A nanobody against a bacterial ArsR-type helix-turn-helix protein

The surface covered by this nanobody, on a bacterial HTH ArsR-type domain-containing protein, had two neighbouring parts. On one side, the glutamine-rich end of a helix met a leucine and a phenylalanine from a later helical stretch. On the other lay acidic side chains, short strands and the beginning of the C-terminal tail.

Target sequence: MVSDPLLLYKALSEETRLKSLLLMQQQGELCVCDLMNALNLSQPKVSRHLAELRKHGLVLDDRRGKWVYYRINPHLEGWVQQILKITLEHNFSVIKKEVSAINSMSCSNDD

Starting nanobody: EVQLVESGGGLVQPGGSLTLSCAASGFTFSENLMAWYRQAPGKKRELVAGINAFEIRFYADSVKGRFTISRDNAKNSVYLQMNSLRAEDTAVYYCAALERDRRTGRRYLYWGQGTLVTVSS

Folding the sequences together gives this model.
């Protein structure tokens, strides 16, 4: 799966996917609506990038009632997990605006 | 009731060190993101450092390499070790908790009362 460095770095070298991974890492997990609001993107565009991340085994989804949540795959090899951890730890400014948007609201779907 | 109580603030000289503590109660501490924010007079409250339930840490650019956040789930506490302090670090420091309702996904952001840190010669 994502044990090939070239595949990992290709997956990370797109702004929406990079920010989505960093946001999931920072928050622990996120709903699709959180990503739509934080990134100011349409649902189809967000879903396409999440599907790409899921295809490579970088993220897992979990349905809870009417909500689908995404998180970093906890079964990733240690070196992959460390790359994501170190990236966020030293580059929080990349997602600072998006984190503020997420923290000020809940998912936009009807409860 | 969620309560966050900061301690450890005070007056310190430039280049000095200080450790802030935040004791938390009223929620499941180990499952929630904890953070330190600060606010200087006339400025917006800004994130300083955070640590999530998986101990993933993140820092504002202005404090990287100087500040370290940590947590002790057994004591329901989060800490901020501040080294190489500068005059621009002078601010009221706030402990914050982001609680997420696992069933609904709603987020609740809680704040402590703040502790003053003054860096001055």
């Amino acid at each position: 799966m994502v044990s090939d460095p070239l595949l990992l770095y290709k997956a990370l070298s797109e702004e929406t996917r990079l920010k989505s991974l960093l946001l999931m890492q920072q928050q622990g997990e996120l709903c699709v609506c959180d990503l739509m609001n934080a990134l100011n993107l349409s649902q189809p565009k967000v879903s396409r990038h999440l599907a790409e991340l899921r295809k490579h085994g970088l993220v897992l989804d979990d349905r809870r009632g009417k909500w689908v949540y995404y998180r970093i795959n906890p079964h990733l090899e240690g070196w992959v997990q460390q790359i994501l951890k170190i990236t966020l730890e030293h580059n929080f400014s990349v997602i600072k605006k998006e984190v503020s948007a997420i923290n000020s609201m809940s998912c936009s779907n009807d409860d | 009731e969620v309560q966050l109580v900061e301690s450890g603030g005070g007056l310190v000289q430039p280049g000095g060190s200080l450790t802030l503590s935040c004791a938390a109660s009223g929620f499941t501490f180990s499952e929630n993101l904890m953070a330190w924010y600060r606010q200087a007079p006339g400025k917006k409250r800004e994130l300083v450092a955070g640590i999530n339930a998986f101990e993933i840490r993140f820092y504002a650019d202005s404090v990287k390499g100087r500040f370290t956040i940590s947590r002790d789930n057994a004591k329901n506490s989060v800490y901020l070790q501040m080294n190489s302090l500068r005059a621009e670090d002078t601010a009221v420091y706030y402990c914050a908790a982001l609680e997420r309702d696992r069933r609904t996904g709603r987020r609740y952001l809680y704040w402590g009362q703040g502790t003053l840190v003054t860096v001055s010669s």

All structures and effects on binding described here were computed, and none was measured in a laboratory. Residues are numbered sequentially along each chain, without an antibody numbering scheme.

In the starting design, which was the first lead, F58 of the binder's CDR2 lay against target Q26, L88 and F92, while framework L47 also met target F92. In CDR3, R107 formed a salt bridge with target D34, hydrogen-bonded to target Q27 and rested on target I102. Each mutant was built on the current lead and compared with it.

For the N52D, F58I and R106L mutant, predicted affinity declined sharply. Binder N52 had hydrogen-bonded to the backbone of target Q25, F58 had covered target Q26, L88 and F92, and R106 had paired with target D111. The mutant could not be placed reliably on the target, so there were no new contacts to inspect, and the three mutations could not be judged separately.

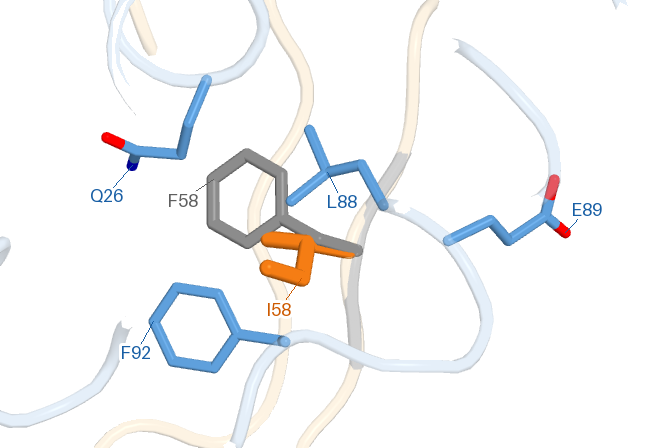
F58I is laid onto the earlier pose beside target Q26, L88, E89 and F92, with the old side chain gray, the new one orange and the target's residues blue. In every panel, a dashed line is a polar contact in that particular model; a bond that most other predictions lack is treated as absent in the text.

After L33I, F58Q and R107S, modelled binding fell far below that of the current lead, with no dependable binding geometry. Binder L33 had touched target Q26, next to F58. Glutamine removed the ring at 58 and serine removed the charge facing target D34, so both sides of the interface may have suffered at once.

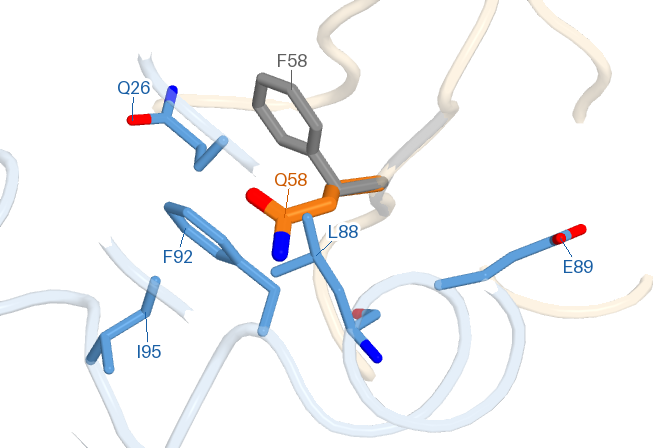
F58Q is superimposed on the earlier pose near target Q26, L88, E89, F92 and I95.

Following I56V, the complex was predicted to be about equally stable. Valine reached target Q25 and K85 as isoleucine had, suggesting that the extra carbon contributed little. Binder R57 no longer sat near the like charge of target K85, and the backbone of binder R102 gained a hydrogen bond to target R64, but the mutant was not kept.

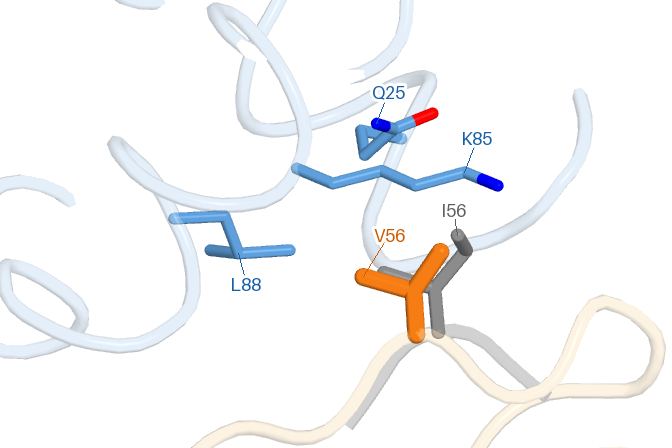
I56V is shown with target Q25, K85 and L88.

With G105V, R106D and R107I, predicted affinity was severely compromised. Binder G105 had only grazed target Y69, whereas the two arginines had paired with target D111 and D34. No convincing complex emerged. Stripping two positive charges and adding a negative one was plausibly a poor match for this acidic surface, though replacing glycine could also have strained the loop.

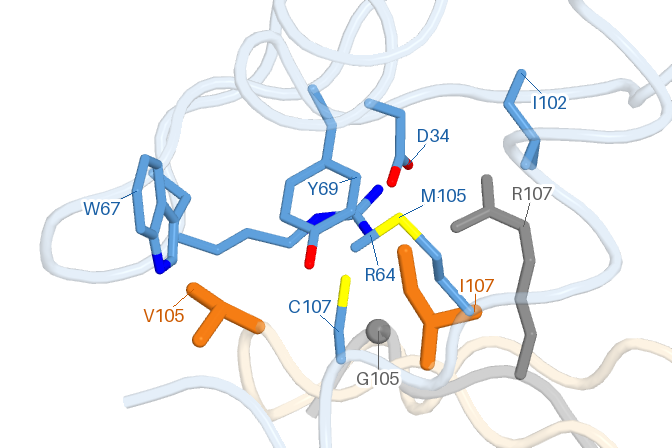
R107I and G105V are shown among target D34, R64, W67, Y69, I102, M105 and C107.

Introduced into the binder, F58W improved the predicted affinity, and this mutant became the current lead. Tryptophan lay against the same target residues as phenylalanine, Q26, L88 and F92, and its larger ring probably covered them more fully. The gain came even though binder L33 lost contact with target Q26 and binder D61 lost its hydrogen bond to target S93.

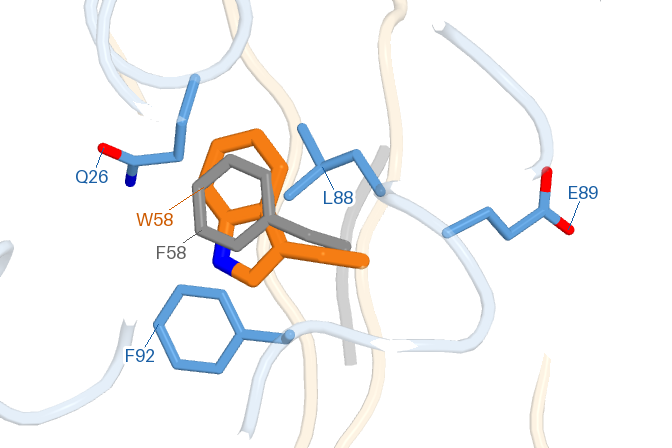
F58W is shown against target Q26, L88, E89 and F92.

For I56V with Y59F, computed affinity improved, and both were carried forward. Binder V56 kept target Q25 but let go of K85, and binder R57 again moved clear of that lysine. F59, like the tyrosine, leaned on target E89 and shared a backbone-to-backbone hydrogen bond with it. The earlier neutrality of I56V pointed toward Y59F, but that test lacked W58, and the contacts did not show why losing the hydroxyl would help.

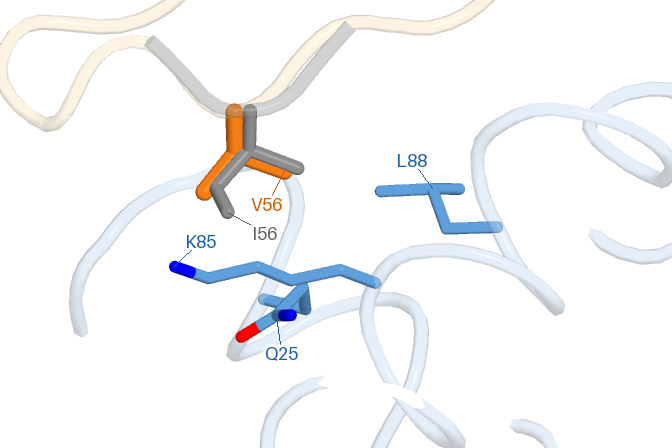
I56V is shown beside target Q25, K85 and L88.

After N52D and R107E, binding in the model dropped steeply, and the nanobody found no reliable position. In the current lead, binder N52 hydrogen-bonded to the backbone of target Q25 and Q26, and aspartate lacks its amide donor. Glutamate at 107 would also put a negative charge where arginine had paired with target D34. Either mutation could have been responsible.

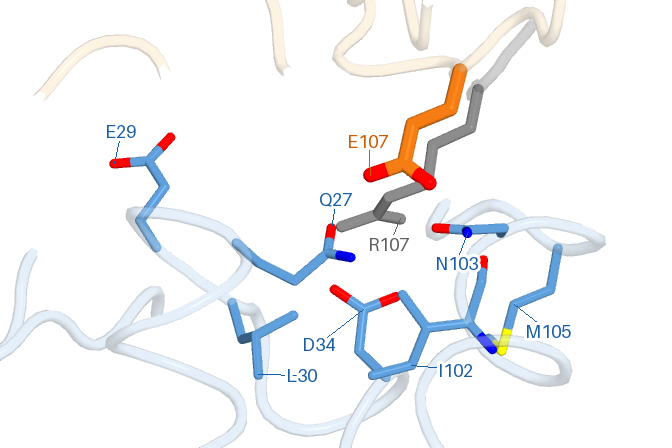
R107E is laid onto the earlier pose among target Q27, E29, L30, D34, I102, N103 and M105.

Following N32Q, the modelled complex was about as stable as before, and the current lead stayed. Neither amide at this CDR1 position made a lasting contact with the target, which fitted the lack of effect.

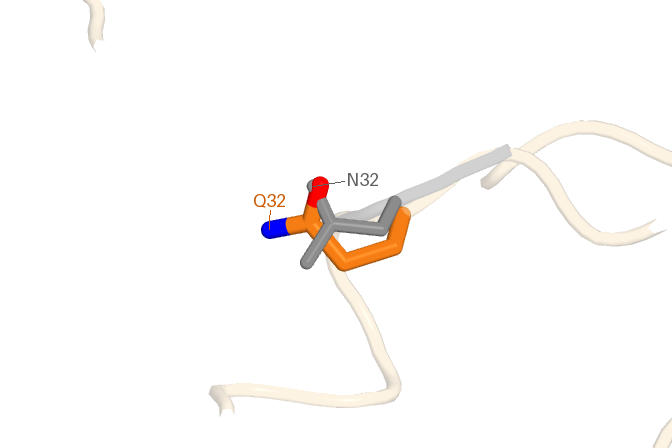
N32Q is shown with no target residue near enough to be drawn.

With W58L and R106L, expected affinity was badly compromised, and no trustworthy arrangement remained. In the current lead, binder R106 rested against target S106, while W58 spanned target Q26, L88 and F92. Leucine is hydrophobic but has no broad, flat face, which may have mattered at 58, although the loss of the arginine confounded that reading.

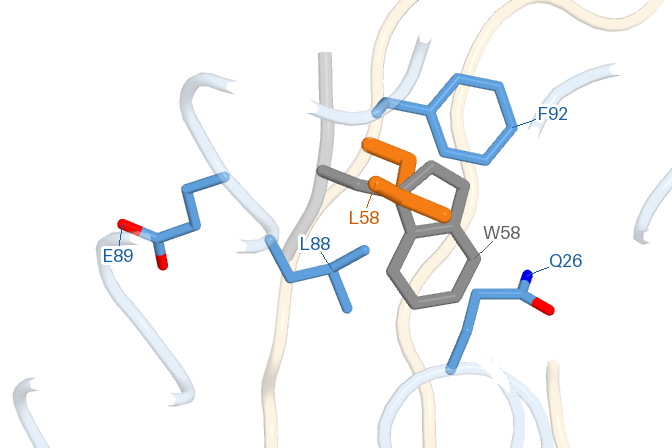
W58L is shown with target Q26, L88, E89 and F92.

Introduced together, W58N and R107K gave a lower predicted affinity, though the nanobody still docked. Binder N58 kept the tryptophan's three partners and hydrogen-bonded to target Q26. K107 preserved the salt bridge to target D34, losing the bond to target Q27 but gaining others to the backbone of target I102 and M105. Elsewhere, binder N52 lost its bond to target Q26 and binder R100 its salt bridge to target E29. The new polar contacts apparently did not repay these losses and the smaller surface at 58.

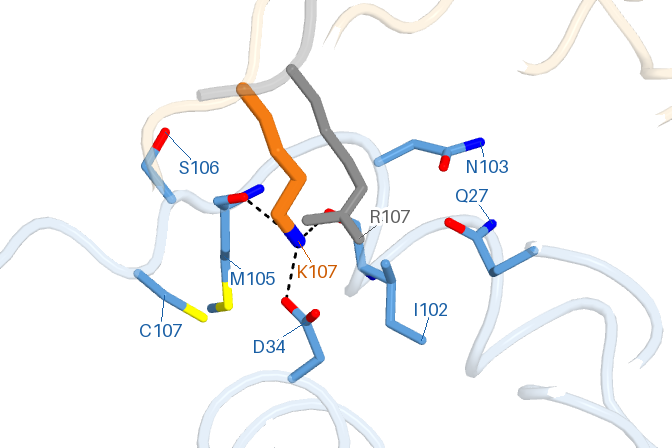
R107K is shown among target Q27, D34, I102, N103, M105, S106 and C107.

For the W58Q and F59N mutant, predicted affinity declined greatly, and the binding mode became uncertain. Two adjacent binder rings, which together had covered target Q26, L88, E89 and F92, gave way to smaller polar amides. CDR3 was unchanged, so its contacts seemed unable to hold the complex without this part of CDR2.

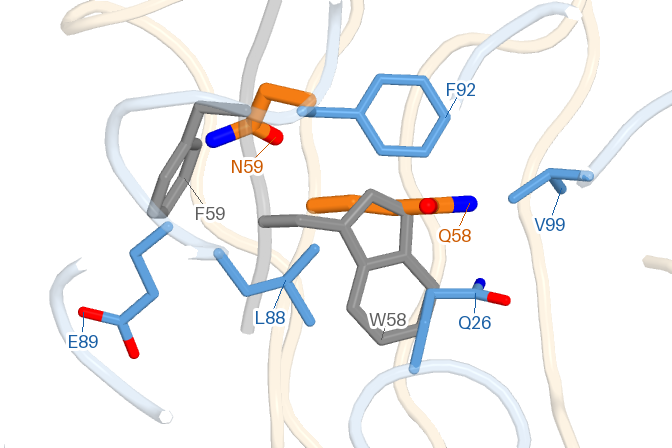
W58Q and F59N are shown near target Q26, L88, E89, F92 and V99.

After W58N, L98T and R107A, computed binding moved far downward, leaving no credible placement. Binder L98 had rested on target N103, and alanine at 107 could not pair with target D34. Since N58 had still docked alongside L98 and K107, the further damage probably came from losing the long positive side chain, the leucine or both.

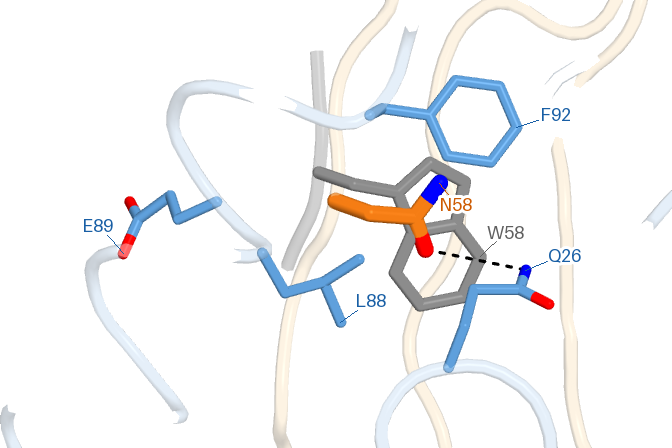
W58N is shown beside target Q26, L88, E89 and F92.

Following R100K and G105D, predicted stability was essentially unchanged, and neither was kept. Binder R100 had held target E29 through a salt bridge and a bond to its backbone, and had lain against target Y69, whereas lysine only brushed both. Binder R102 also lost its salt bridge to target E29. Meanwhile D105 settled against target Y69 and hydrogen-bonded to it, perhaps offsetting those losses.

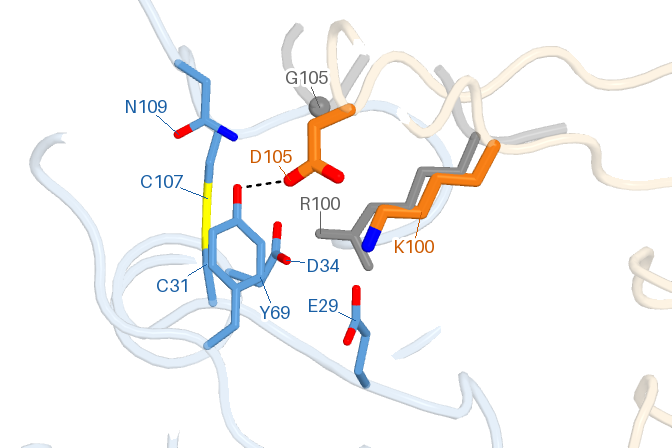
R100K and G105D are shown with target E29, C31, D34, Y69, C107 and N109.

With F59E, modelled affinity was heavily compromised. Binder F59 had lain along target E89 and bonded to its backbone, but glutamate did neither and merely skimmed target F92. Repulsion from target E89, together with loss of the ring, was the likely cause. The disturbance spread, separating binder W58 from target L88 and binder L98 from target N103, and breaking the salt bridge from binder R100 to target E29.

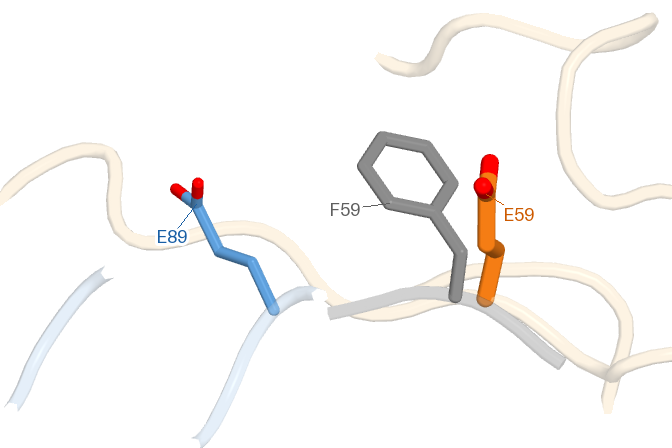
F59E is shown next to target E89.

Introduced into CDR3, L109Y left predicted affinity about where it was and was not adopted. Leucine had made no consistent contact, while tyrosine reached target N103 and hydrogen-bonded to its backbone. Binder L98 lost its own contact with that residue, so one interaction seems simply to have replaced another.

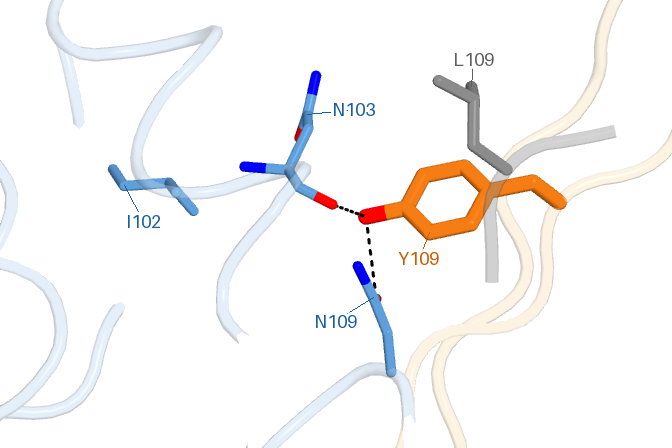
L109Y is shown near target I102, N103 and N109.

For the W58Y mutant, computed affinity declined. Tyrosine still met target Q26, L88 and F92 and added a hydrogen bond to Q26, while binder L33 regained target Q26 and binder R57 formed a salt bridge with target E89. The added contacts would have suggested a gain. As in the comparison with phenylalanine, the breadth of the indole seemed to count for more.

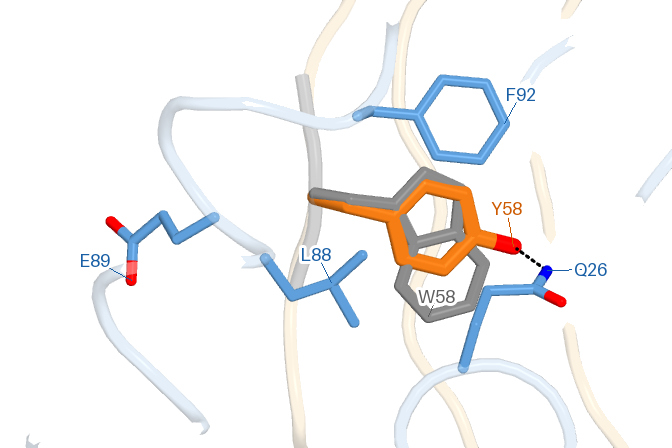
W58Y is shown against target Q26, L88, E89 and F92.

After N32Q, E55G and R100Y, modelled binding moved upward, and all three were kept. Binder positions 32 and 55 made no persistent target contact before or after. Y100 gave up the arginine's salt bridge to target E29 and its contact with target Y69, and instead lay against E29 and hydrogen-bonded to it. Binder L33 returned to target Q26, and binder R57 paired with target E89. N32Q alone had been neutral, making E55G or R100Y the likelier source, but neither was tested alone.

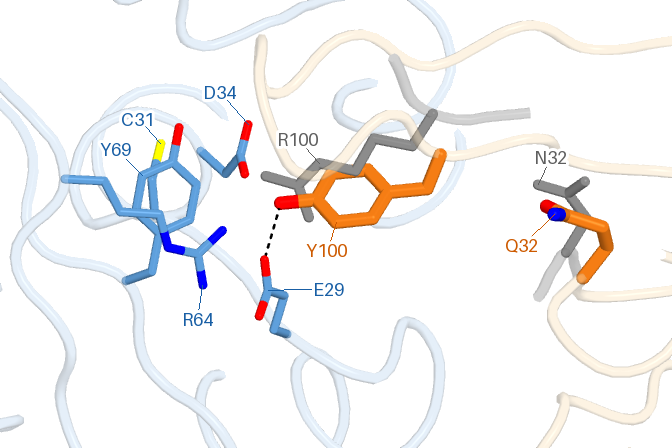
R100Y and N32Q are shown with target E29, C31, D34, R64 and Y69.

That mutant was the best design overall. It carried N32Q, E55G, I56V, W in place of F58, Y59F and R100Y, and was predicted to bind far better than the starting nanobody, with a confidently modelled interface.

Final nanobody: EVQLVESGGGLVQPGGSLTLSCAASGFTFSEQLMAWYRQAPGKKRELVAGINAFGVRWFADSVKGRFTISRDNAKNSVYLQMNSLRAEDTAVYYCAALEYDRRTGRRYLYWGQGTLVTVSS

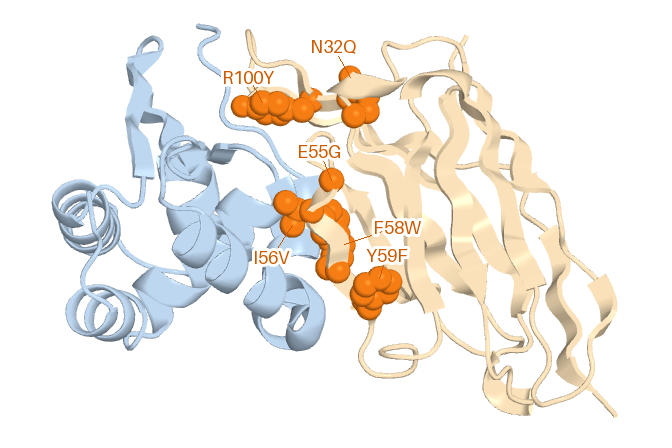
The whole final complex is shown with the target pale blue, the binder pale orange and the side chains that differ from the start as orange spheres.

Taken together, the predictions favored a binder anchored on both parts of this surface. In CDR2 they preferred tryptophan at 58, over target Q26, L88 and F92, to either phenylalanine or tyrosine. Beside it they favored an aromatic residue at 59, lying along target E89 with the backbone hydrogen bond intact. Valine or isoleucine served at 56, and every lead kept N52 against the target backbone. In CDR3 they favored a long positive side chain at 107 facing target D34, arginine in every lead, although positions 52 and 107 were only ever changed alongside others. Position 100 did not need a charge, since tyrosine engaged target E29 in the best design, and 32 and 109 tolerated the substitutions tried.

The predictions argued against an acid at binder position 59 and, less directly, at 52 or 107. They also disfavored combinations that shrank 58 to an aliphatic or amide side chain or removed the positive charges at 106 and 107. An extra hydrogen bond was no assurance of better predicted binding, least of all when it cost aromatic surface at 58.